A leucine on a helix sits at the heart of this site, a greasy side chain on a surface that also carries charge. It belongs to the target, Structural protein P5 from Bacteroidales, and the binder facing it is a nanobody, a single antibody domain that makes contact mainly through three loops: CDR1, CDR2 and CDR3. Everything here, structures and outcomes alike, is computed; no assay has tested any of it.

Target sequence: MRTINLGTANRNPLNIRYSAANRWLGLHPVTPNVKGFCKFIAPVYGYRAAVVLMKTYMRRYGLDTPAGIISRWAPPKENRTELYIACVCGRSRLGRDERITAEGPELARLIAAMARQETGARITPEGVDDIRRKFNV
Starting binder sequence: EVQLVESGGGLVQPGGSLRLSCAASGGSIGDGPMGWFRQAPGKEREFVAAILISVGYAAYADSVKGRFTISADNSKNTAYLQMNSLKPEDTAVYYCAKGRRGKLVDWGQGTLVTVSS

Both chains are numbered straight along the sequences shown, not by an antibody scheme. The leucine is the target's Leu83. In the starting model, the binder's Pro33 (CDR1), Val105 (CDR3) and Phe37 (framework) all rest against it. Nearby, CDR2 covers the target's Cys87 and Gly90, while CDR3 runs past Arg80, Gln117 and Glu118. Each round makes one or more substitutions in the baseline, the best design so far. Try guessing before you read each answer.

Q: Could you say whether the binder attaches to the target better than before after K103L, in CDR3?
A: Yes, it is predicted to attach better, and K103L joins the baseline. Lys103 forms a salt bridge with the target's Glu118 and lies along Trp73, Ala74, Arg80 and Tyr84. Leu103 gives up the salt bridge and Trp73 but keeps Ala74, Arg80 and Tyr84, and adds Thr81. One likely reason is that a positive charge no longer sits beside the target's Arg80.

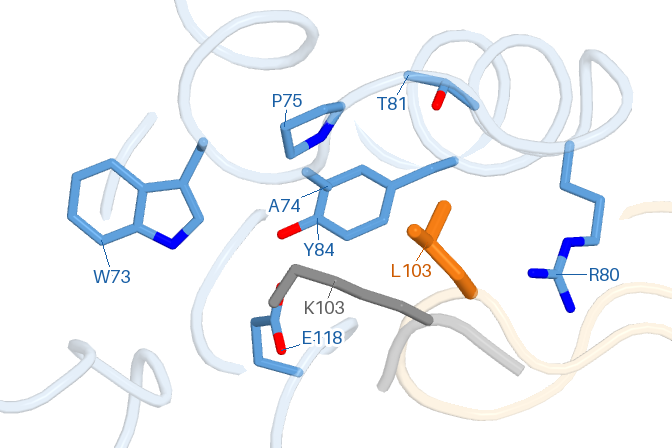
K103L, with the old side chain in gray, the new one in orange and target residues, including Arg80, Tyr84 and Glu118, in blue. Throughout, dashed lines are the polar contacts of just the one model drawn; only those that persist from model to model count as bonds in the text.

Q: How should the P33F variant, changed in CDR1, be ranked against the baseline in binding the target?
A: Far below it, by prediction, so the baseline stands. Pro33 nestles against the target's Leu83 and Cys87. Phe33 can't be placed reliably by the model, so its contacts can't be read. Perhaps the ring is simply too bulky for this spot.

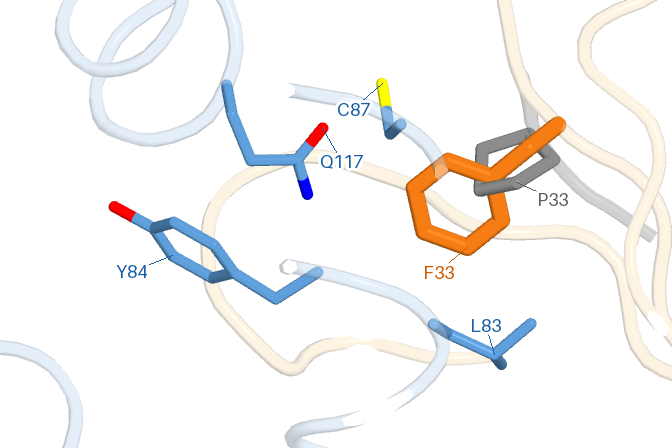
P33F, drawn with the target's Leu83, Tyr84, Cys87 and Gln117.

Q: Is this binder improved by D31Y, also in CDR1?
A: It appears not; predicted binding is about the same, and the baseline stays. Asp31 only grazes the target's Arg91, and Tyr31 settles against nothing on the target. With so little contact to begin with, there is probably little to lose.

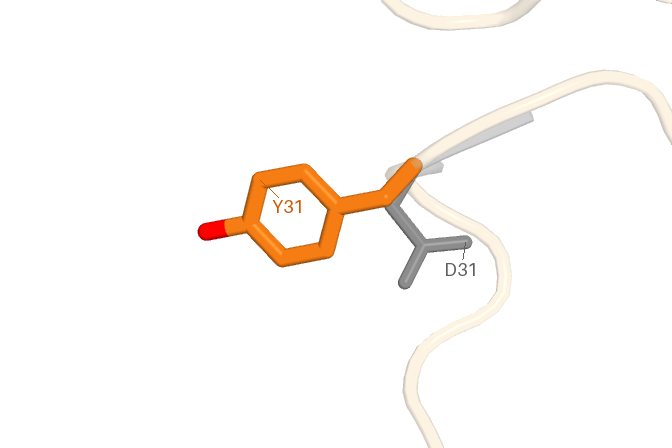
D31Y, where no target residue is close enough to be drawn.

Q: If you tried G99F in CDR3, what outcome for binding would you anticipate?
A: The prediction is a steep decline, and the baseline is kept. Gly99 scarcely meets the target's Leu83, whereas Phe99 reaches Leu83, Tyr84 and Gln117. The binder's Leu52 also gains Arg91, but Leu103 loses Ala74 and Thr81. The large ring may crowd its neighbors, so that new contact comes at too high a price.

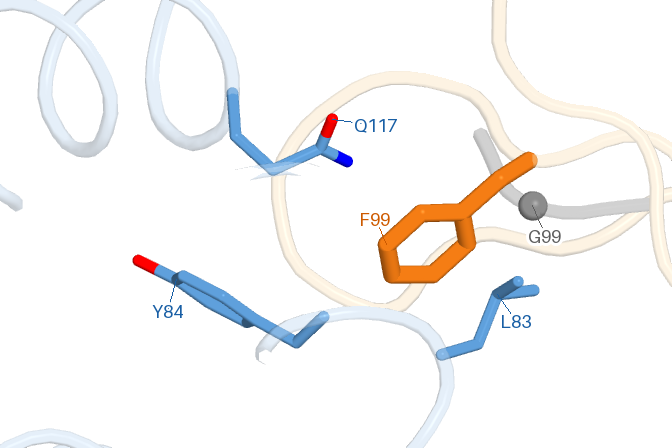
G99F, drawn with the target's Leu83, Tyr84 and Gln117.

Q: I'm tempted to drop R101N + V105F, both in CDR3, from the panel. Would that mean missing a better binder?
A: No, drop it; predicted binding falls far below the baseline, which is unchanged. Arg101 lies against the target's Glu118 and Thr119, while the side chain of Asn101 hydrogen-bonds to the backbone of Glu118. Phe105 keeps Val105's contacts with Arg80 and Leu83. Elsewhere, Leu52 loses Gly90 and Leu103 loses Thr81. These shifts don't fully explain so large a drop, and the pair can't be separated.

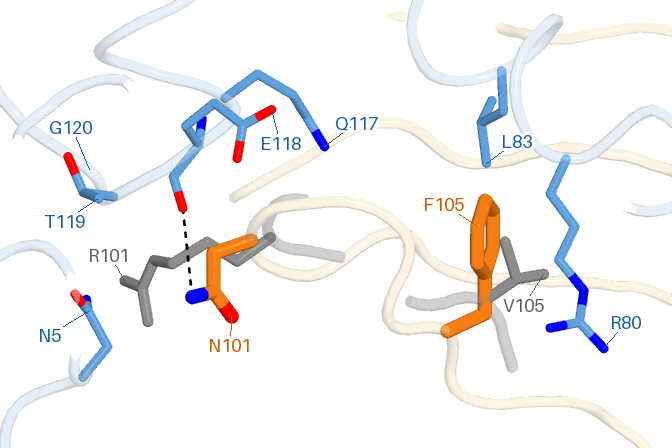
R101N + V105F, drawn with target residues including Arg80, Leu83, Glu118 and Thr119.

Q: Explain what G102N, in CDR3, does to the binding of the binder.
A: It is predicted to impair binding, so the baseline remains. Gly102 hydrogen-bonds through its backbone to the target's Gln117, and Asn102 does the same. The listed contacts therefore don't reveal the cause. A possible one is that a polar side chain now occupies space that glycine leaves empty.

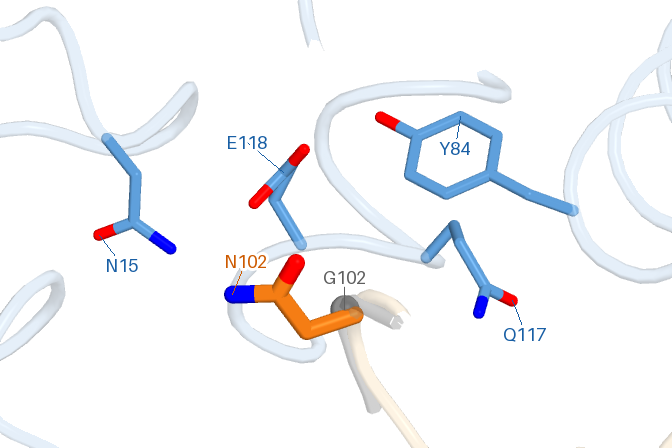
G102N, drawn with the target's Asn15, Tyr84, Gln117 and Glu118.

Q: Could you say whether L52G, in CDR2, makes the binder attach to the target better than before?
A: No, it is predicted to attach far less well, and the baseline holds. Leu52 covers the target's Cys87 and Gly90. Gly52 has no side chain to do that, and the model can't place it dependably. The loss of nonpolar contact is the likely reason.

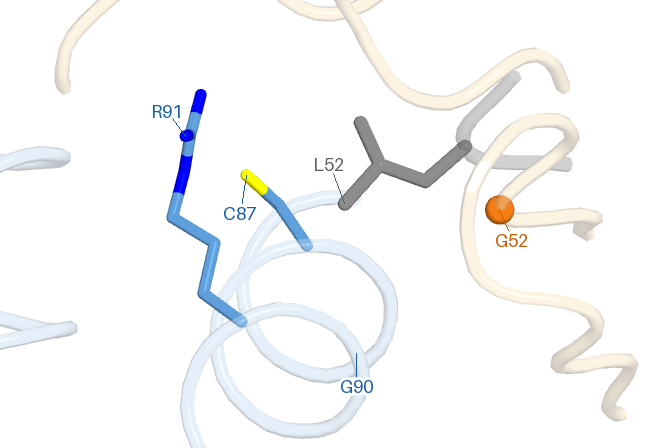
L52G, drawn with the target's Cys87, Gly90 and Arg91.

Q: How should the L103M variant be ranked against the baseline, which already carries Leu103?
A: About level with it, by prediction, so the baseline doesn't change. Met103 touches the same four target residues as Leu103: Ala74, Arg80, Thr81 and Tyr84. The binder's Phe37 does lose Leu83. Both side chains at 103 are nonpolar and similar in size, which probably explains the tie.

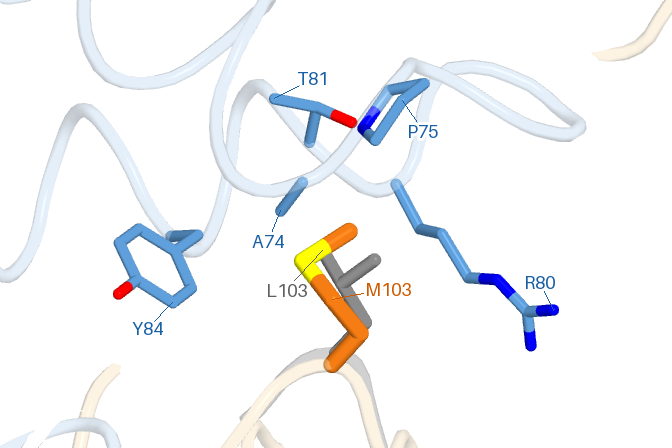
L103M, drawn with the target's Ala74, Pro75, Arg80, Thr81 and Tyr84.

Q: Is this binder improved by A50I in CDR2 + G99P in CDR3?
A: It appears not; predicted binding worsens greatly, and the baseline stays. Ala50 and Gly99 make only slight contact. Ile50 presses on the target's Leu83 and Ala86, and Pro99 on Leu83 and Cys87. Meanwhile Val55 loses Gly90 but gains a backbone hydrogen bond to Arg93, and Tyr57 loses Ala86 and Cys89. The added bulk may disturb CDR2, though the pair can't be untangled.

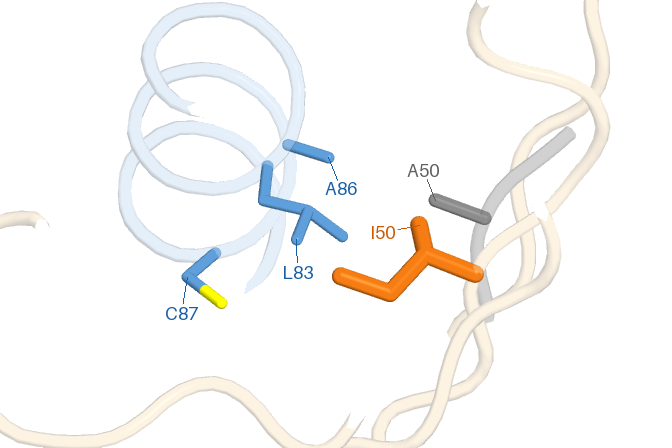
A50I from the A50I + G99P pair, drawn with the target's Leu83, Ala86 and Cys87.

Q: If you tried K98I + R101Y, both in CDR3, what outcome for binding would you anticipate?
A: A decline is predicted, and the baseline is kept. Ile98 grazes the target's Leu83 just as Lys98 does. Tyr101 trades Glu118 for Gly120 while holding Thr119, and the binder's Leu52 gains Arg91. Nothing here accounts for the decline or shows which substitution is behind it.

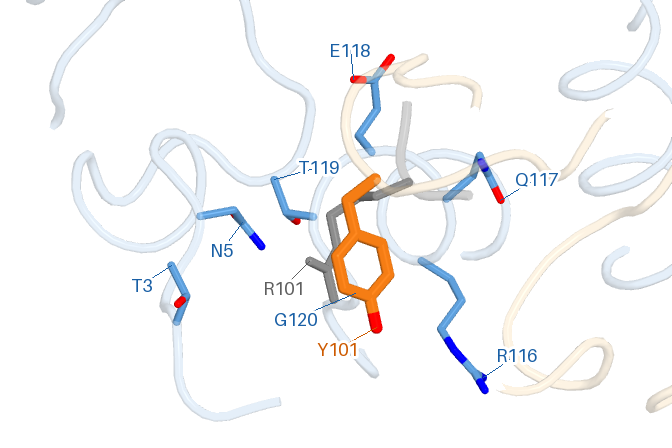
R101Y from the K98I + R101Y pair, drawn with target residues including Glu118, Thr119 and Gly120.

Q: I'm tempted to drop P33R in CDR1 + Y57W in CDR2 from the panel. Would that mean missing a better binder?
A: No, drop it; predicted binding declines sharply, and the baseline stands. Pro33 sits on the target's Leu83 and Cys87, and Tyr57 on Ala86, Cys89 and Gly90. Neither replacement can be placed with any certainty. A charged arginine seems a poor match for Leu83, but the tryptophan may share the blame.

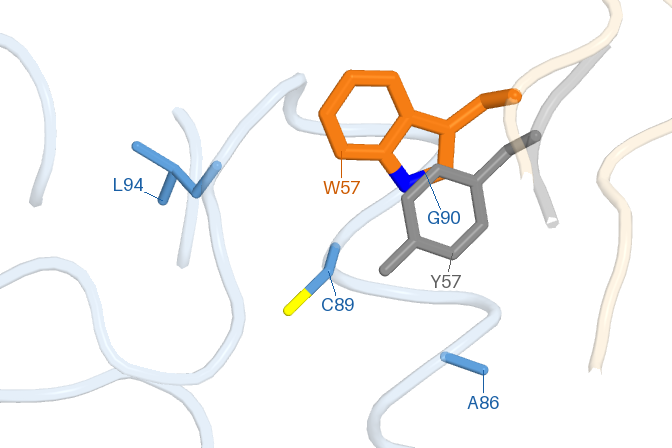
Y57W from the P33R + Y57W pair, drawn with the target's Ala86, Cys89, Gly90 and Leu94.

Q: Explain what A97T + R101E, both in CDR3, does to the binding of the binder.
A: It is predicted to impair binding, leaving the baseline as it was. Thr97 brushes the target's Leu83 much as Ala97 does. Glu101 gives up Glu118 and Thr119 for a hydrogen bond to Asn5. Val105 loses Leu83, while Leu52 gains Arg91. Placing a negative charge near the target's Glu118 may hurt, although A97T can't be cleared.

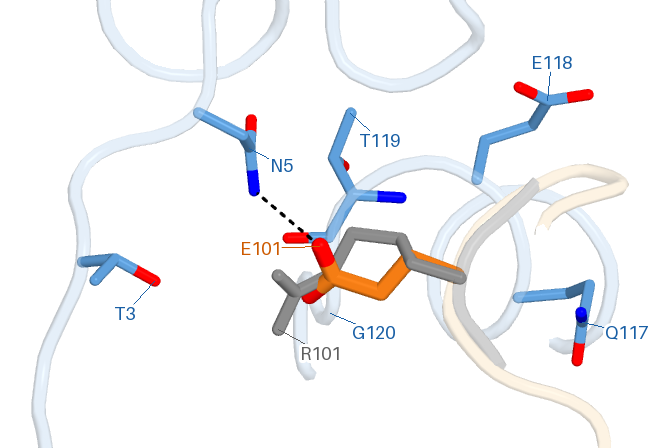
R101E from the A97T + R101E pair, drawn with target residues including Asn5, Glu118 and Thr119.

Q: Could you say whether the binder attaches to the target better than before after V55S, in CDR2?
A: No, the prediction is about as before, and the baseline doesn't move. Val55 touches only the target's Gly90, and so does Ser55. Both side chains are small, which may be all this contact needs.

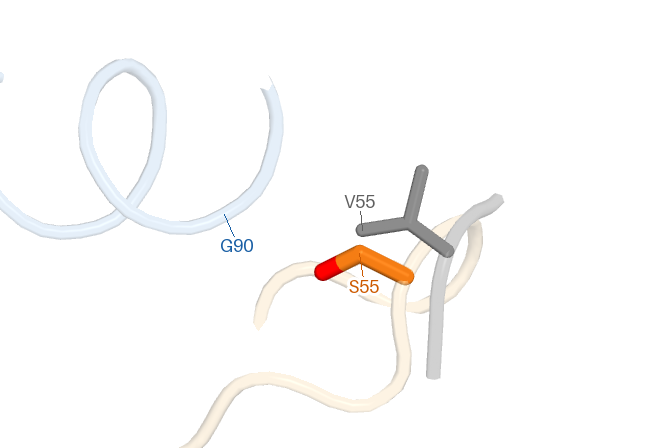
V55S, drawn with the target's Gly90.

Q: How should the variant with R101Y alone be ranked against the baseline?
A: About level with it, by prediction, so the baseline stays. Tyr101 again exchanges the target's Glu118 for Gly120 and keeps Thr119. Val105 loses Leu83 and Leu52 gains Arg91, which may roughly cancel. Since R101Y alone costs little, the earlier decline alongside K98I points to K98I or to the combination.

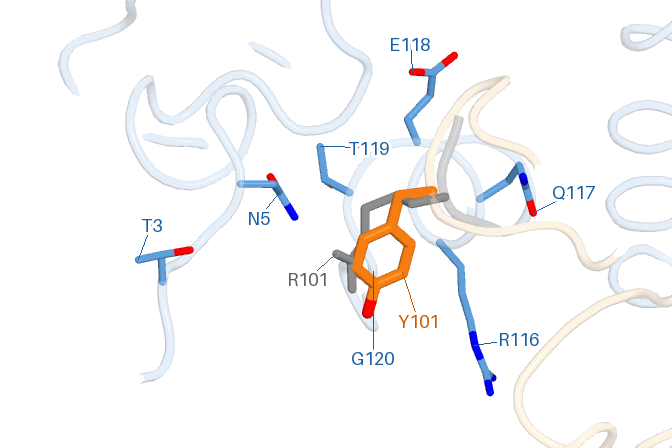
R101Y on its own, drawn with target residues including Glu118, Thr119 and Gly120.

Q: Is this binder improved by P33V in CDR1 + G99L in CDR3?
A: It appears so; binding is predicted to be better, and both substitutions join the baseline. Val33 keeps Pro33's contacts with the target's Leu83 and Cys87. Leu99 presses on Leu83 and Gln117, where Gly99 offers almost nothing. Leu52 gains Arg91, while Val55 loses Gly90 and Leu103 loses Thr81. Extra nonpolar contact around Leu83 is a plausible reason, but the credit belongs to the pair.

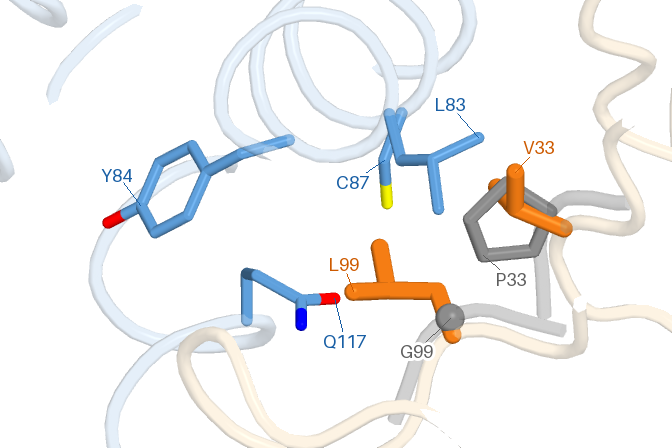
P33V + G99L, drawn with the target's Leu83, Tyr84, Cys87 and Gln117.

Q: If you tried G32Y in CDR1 + R101S in CDR3, what outcome for binding would you anticipate?
A: Essentially no change is predicted, and the baseline stays. Tyr32 finds no lasting partner, and Ser101 only skims the target's Gln117 and Glu118. Yet the neighboring Asp31 gains salt bridges with Arg91 and Arg116, plus a backbone hydrogen bond to Arg91. These opposite charges may make up for what Arg101 gave.

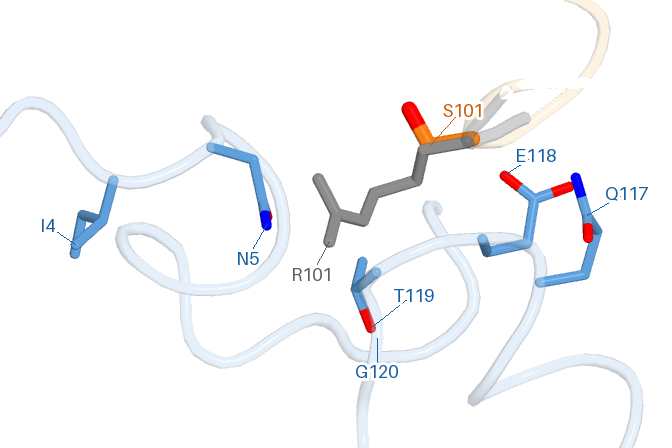
R101S from the G32Y + R101S pair, drawn with target residues including Asn5, Gln117, Glu118 and Thr119.

Q: I'm tempted to drop S28T, in CDR1, from the panel. Would that mean missing a better binder?
A: No, it is predicted to bind about the same, and the baseline is unchanged. Neither Ser28 nor Thr28 holds on to any target residue. A small polar side chain replaces another away from the interface, so a tie is unsurprising.

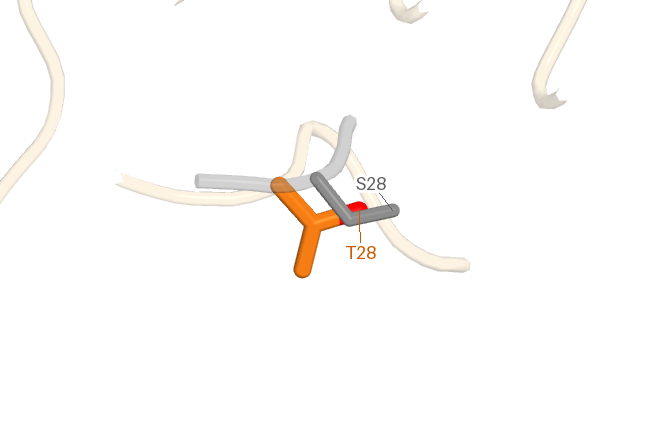
S28T, where no target residue is close enough to be drawn.

Q: Explain what V33L + L99V, which swaps the side chains at these two positions, does to the binding of the binder.
A: It is predicted to impair binding severely, so the baseline holds. Val33 meets the target's Leu83 and Cys87, and Leu99 meets Leu83 and Gln117. After the swap, the model can't place either residue reliably. Because both remain nonpolar, the likely issue is which size sits where, though the two effects can't be separated.

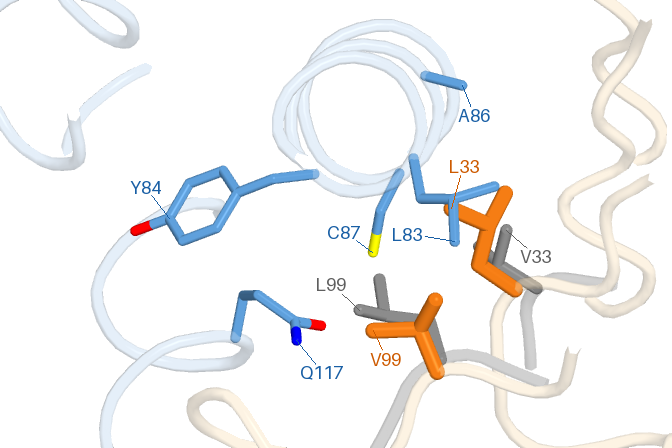
V33L + L99V, laid onto the earlier design's pose and drawn with target residues including Leu83, Cys87 and Gln117.

The best design overall is therefore the baseline carrying K103L, P33V and G99L, and it is predicted to bind better than the starting binder.

Final binder sequence: EVQLVESGGGLVQPGGSLRLSCAASGGSIGDGVMGWFRQAPGKEREFVAAILISVGYAAYADSVKGRFTISADNSKNTAYLQMNSLKPEDTAVYYCAKLRRGLLVDWGQGTLVTVSS

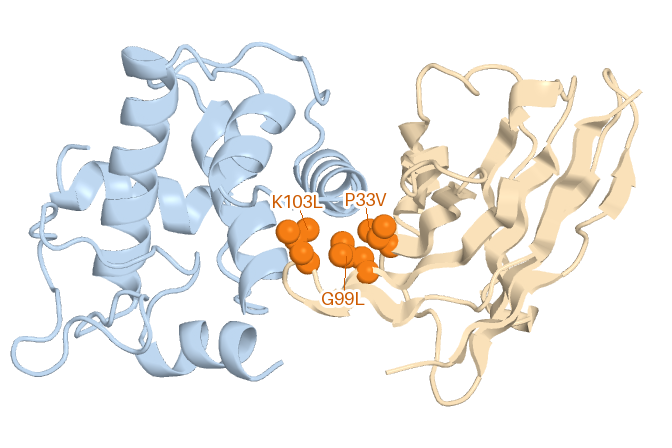
The whole final complex, with the target in pale blue, the binder in pale orange and the side chains that differ from the start as orange spheres.

Q: So what does this target want from a binder?
A: The predictions favor nonpolar side chains of well-judged size around the target's Leu83. At 33, compact valine or proline works, while phenylalanine fails alone, and arginine and leucine fail in pairs. At 99, leucine does well beside Val33, but phenylalanine is too much. At 52, keep leucine over Cys87, Gly90 and Arg91, since glycine loses heavily. At 103, leucine or methionine suits the stretch from Ala74 to Tyr84 better than lysine does. Keep Gly102, whose backbone bonds to Gln117.

Position 101 is more forgiving: tyrosine alone is tolerated, and serine is too when paired with G32Y. Be wary of glutamate there, near the target's Glu118, though that warning comes from a pair. Positions 28, 31 and 55 tolerate the substitutions tried. Above all, avoid bulk for its own sake: touching more of the target doesn't guarantee better predicted binding.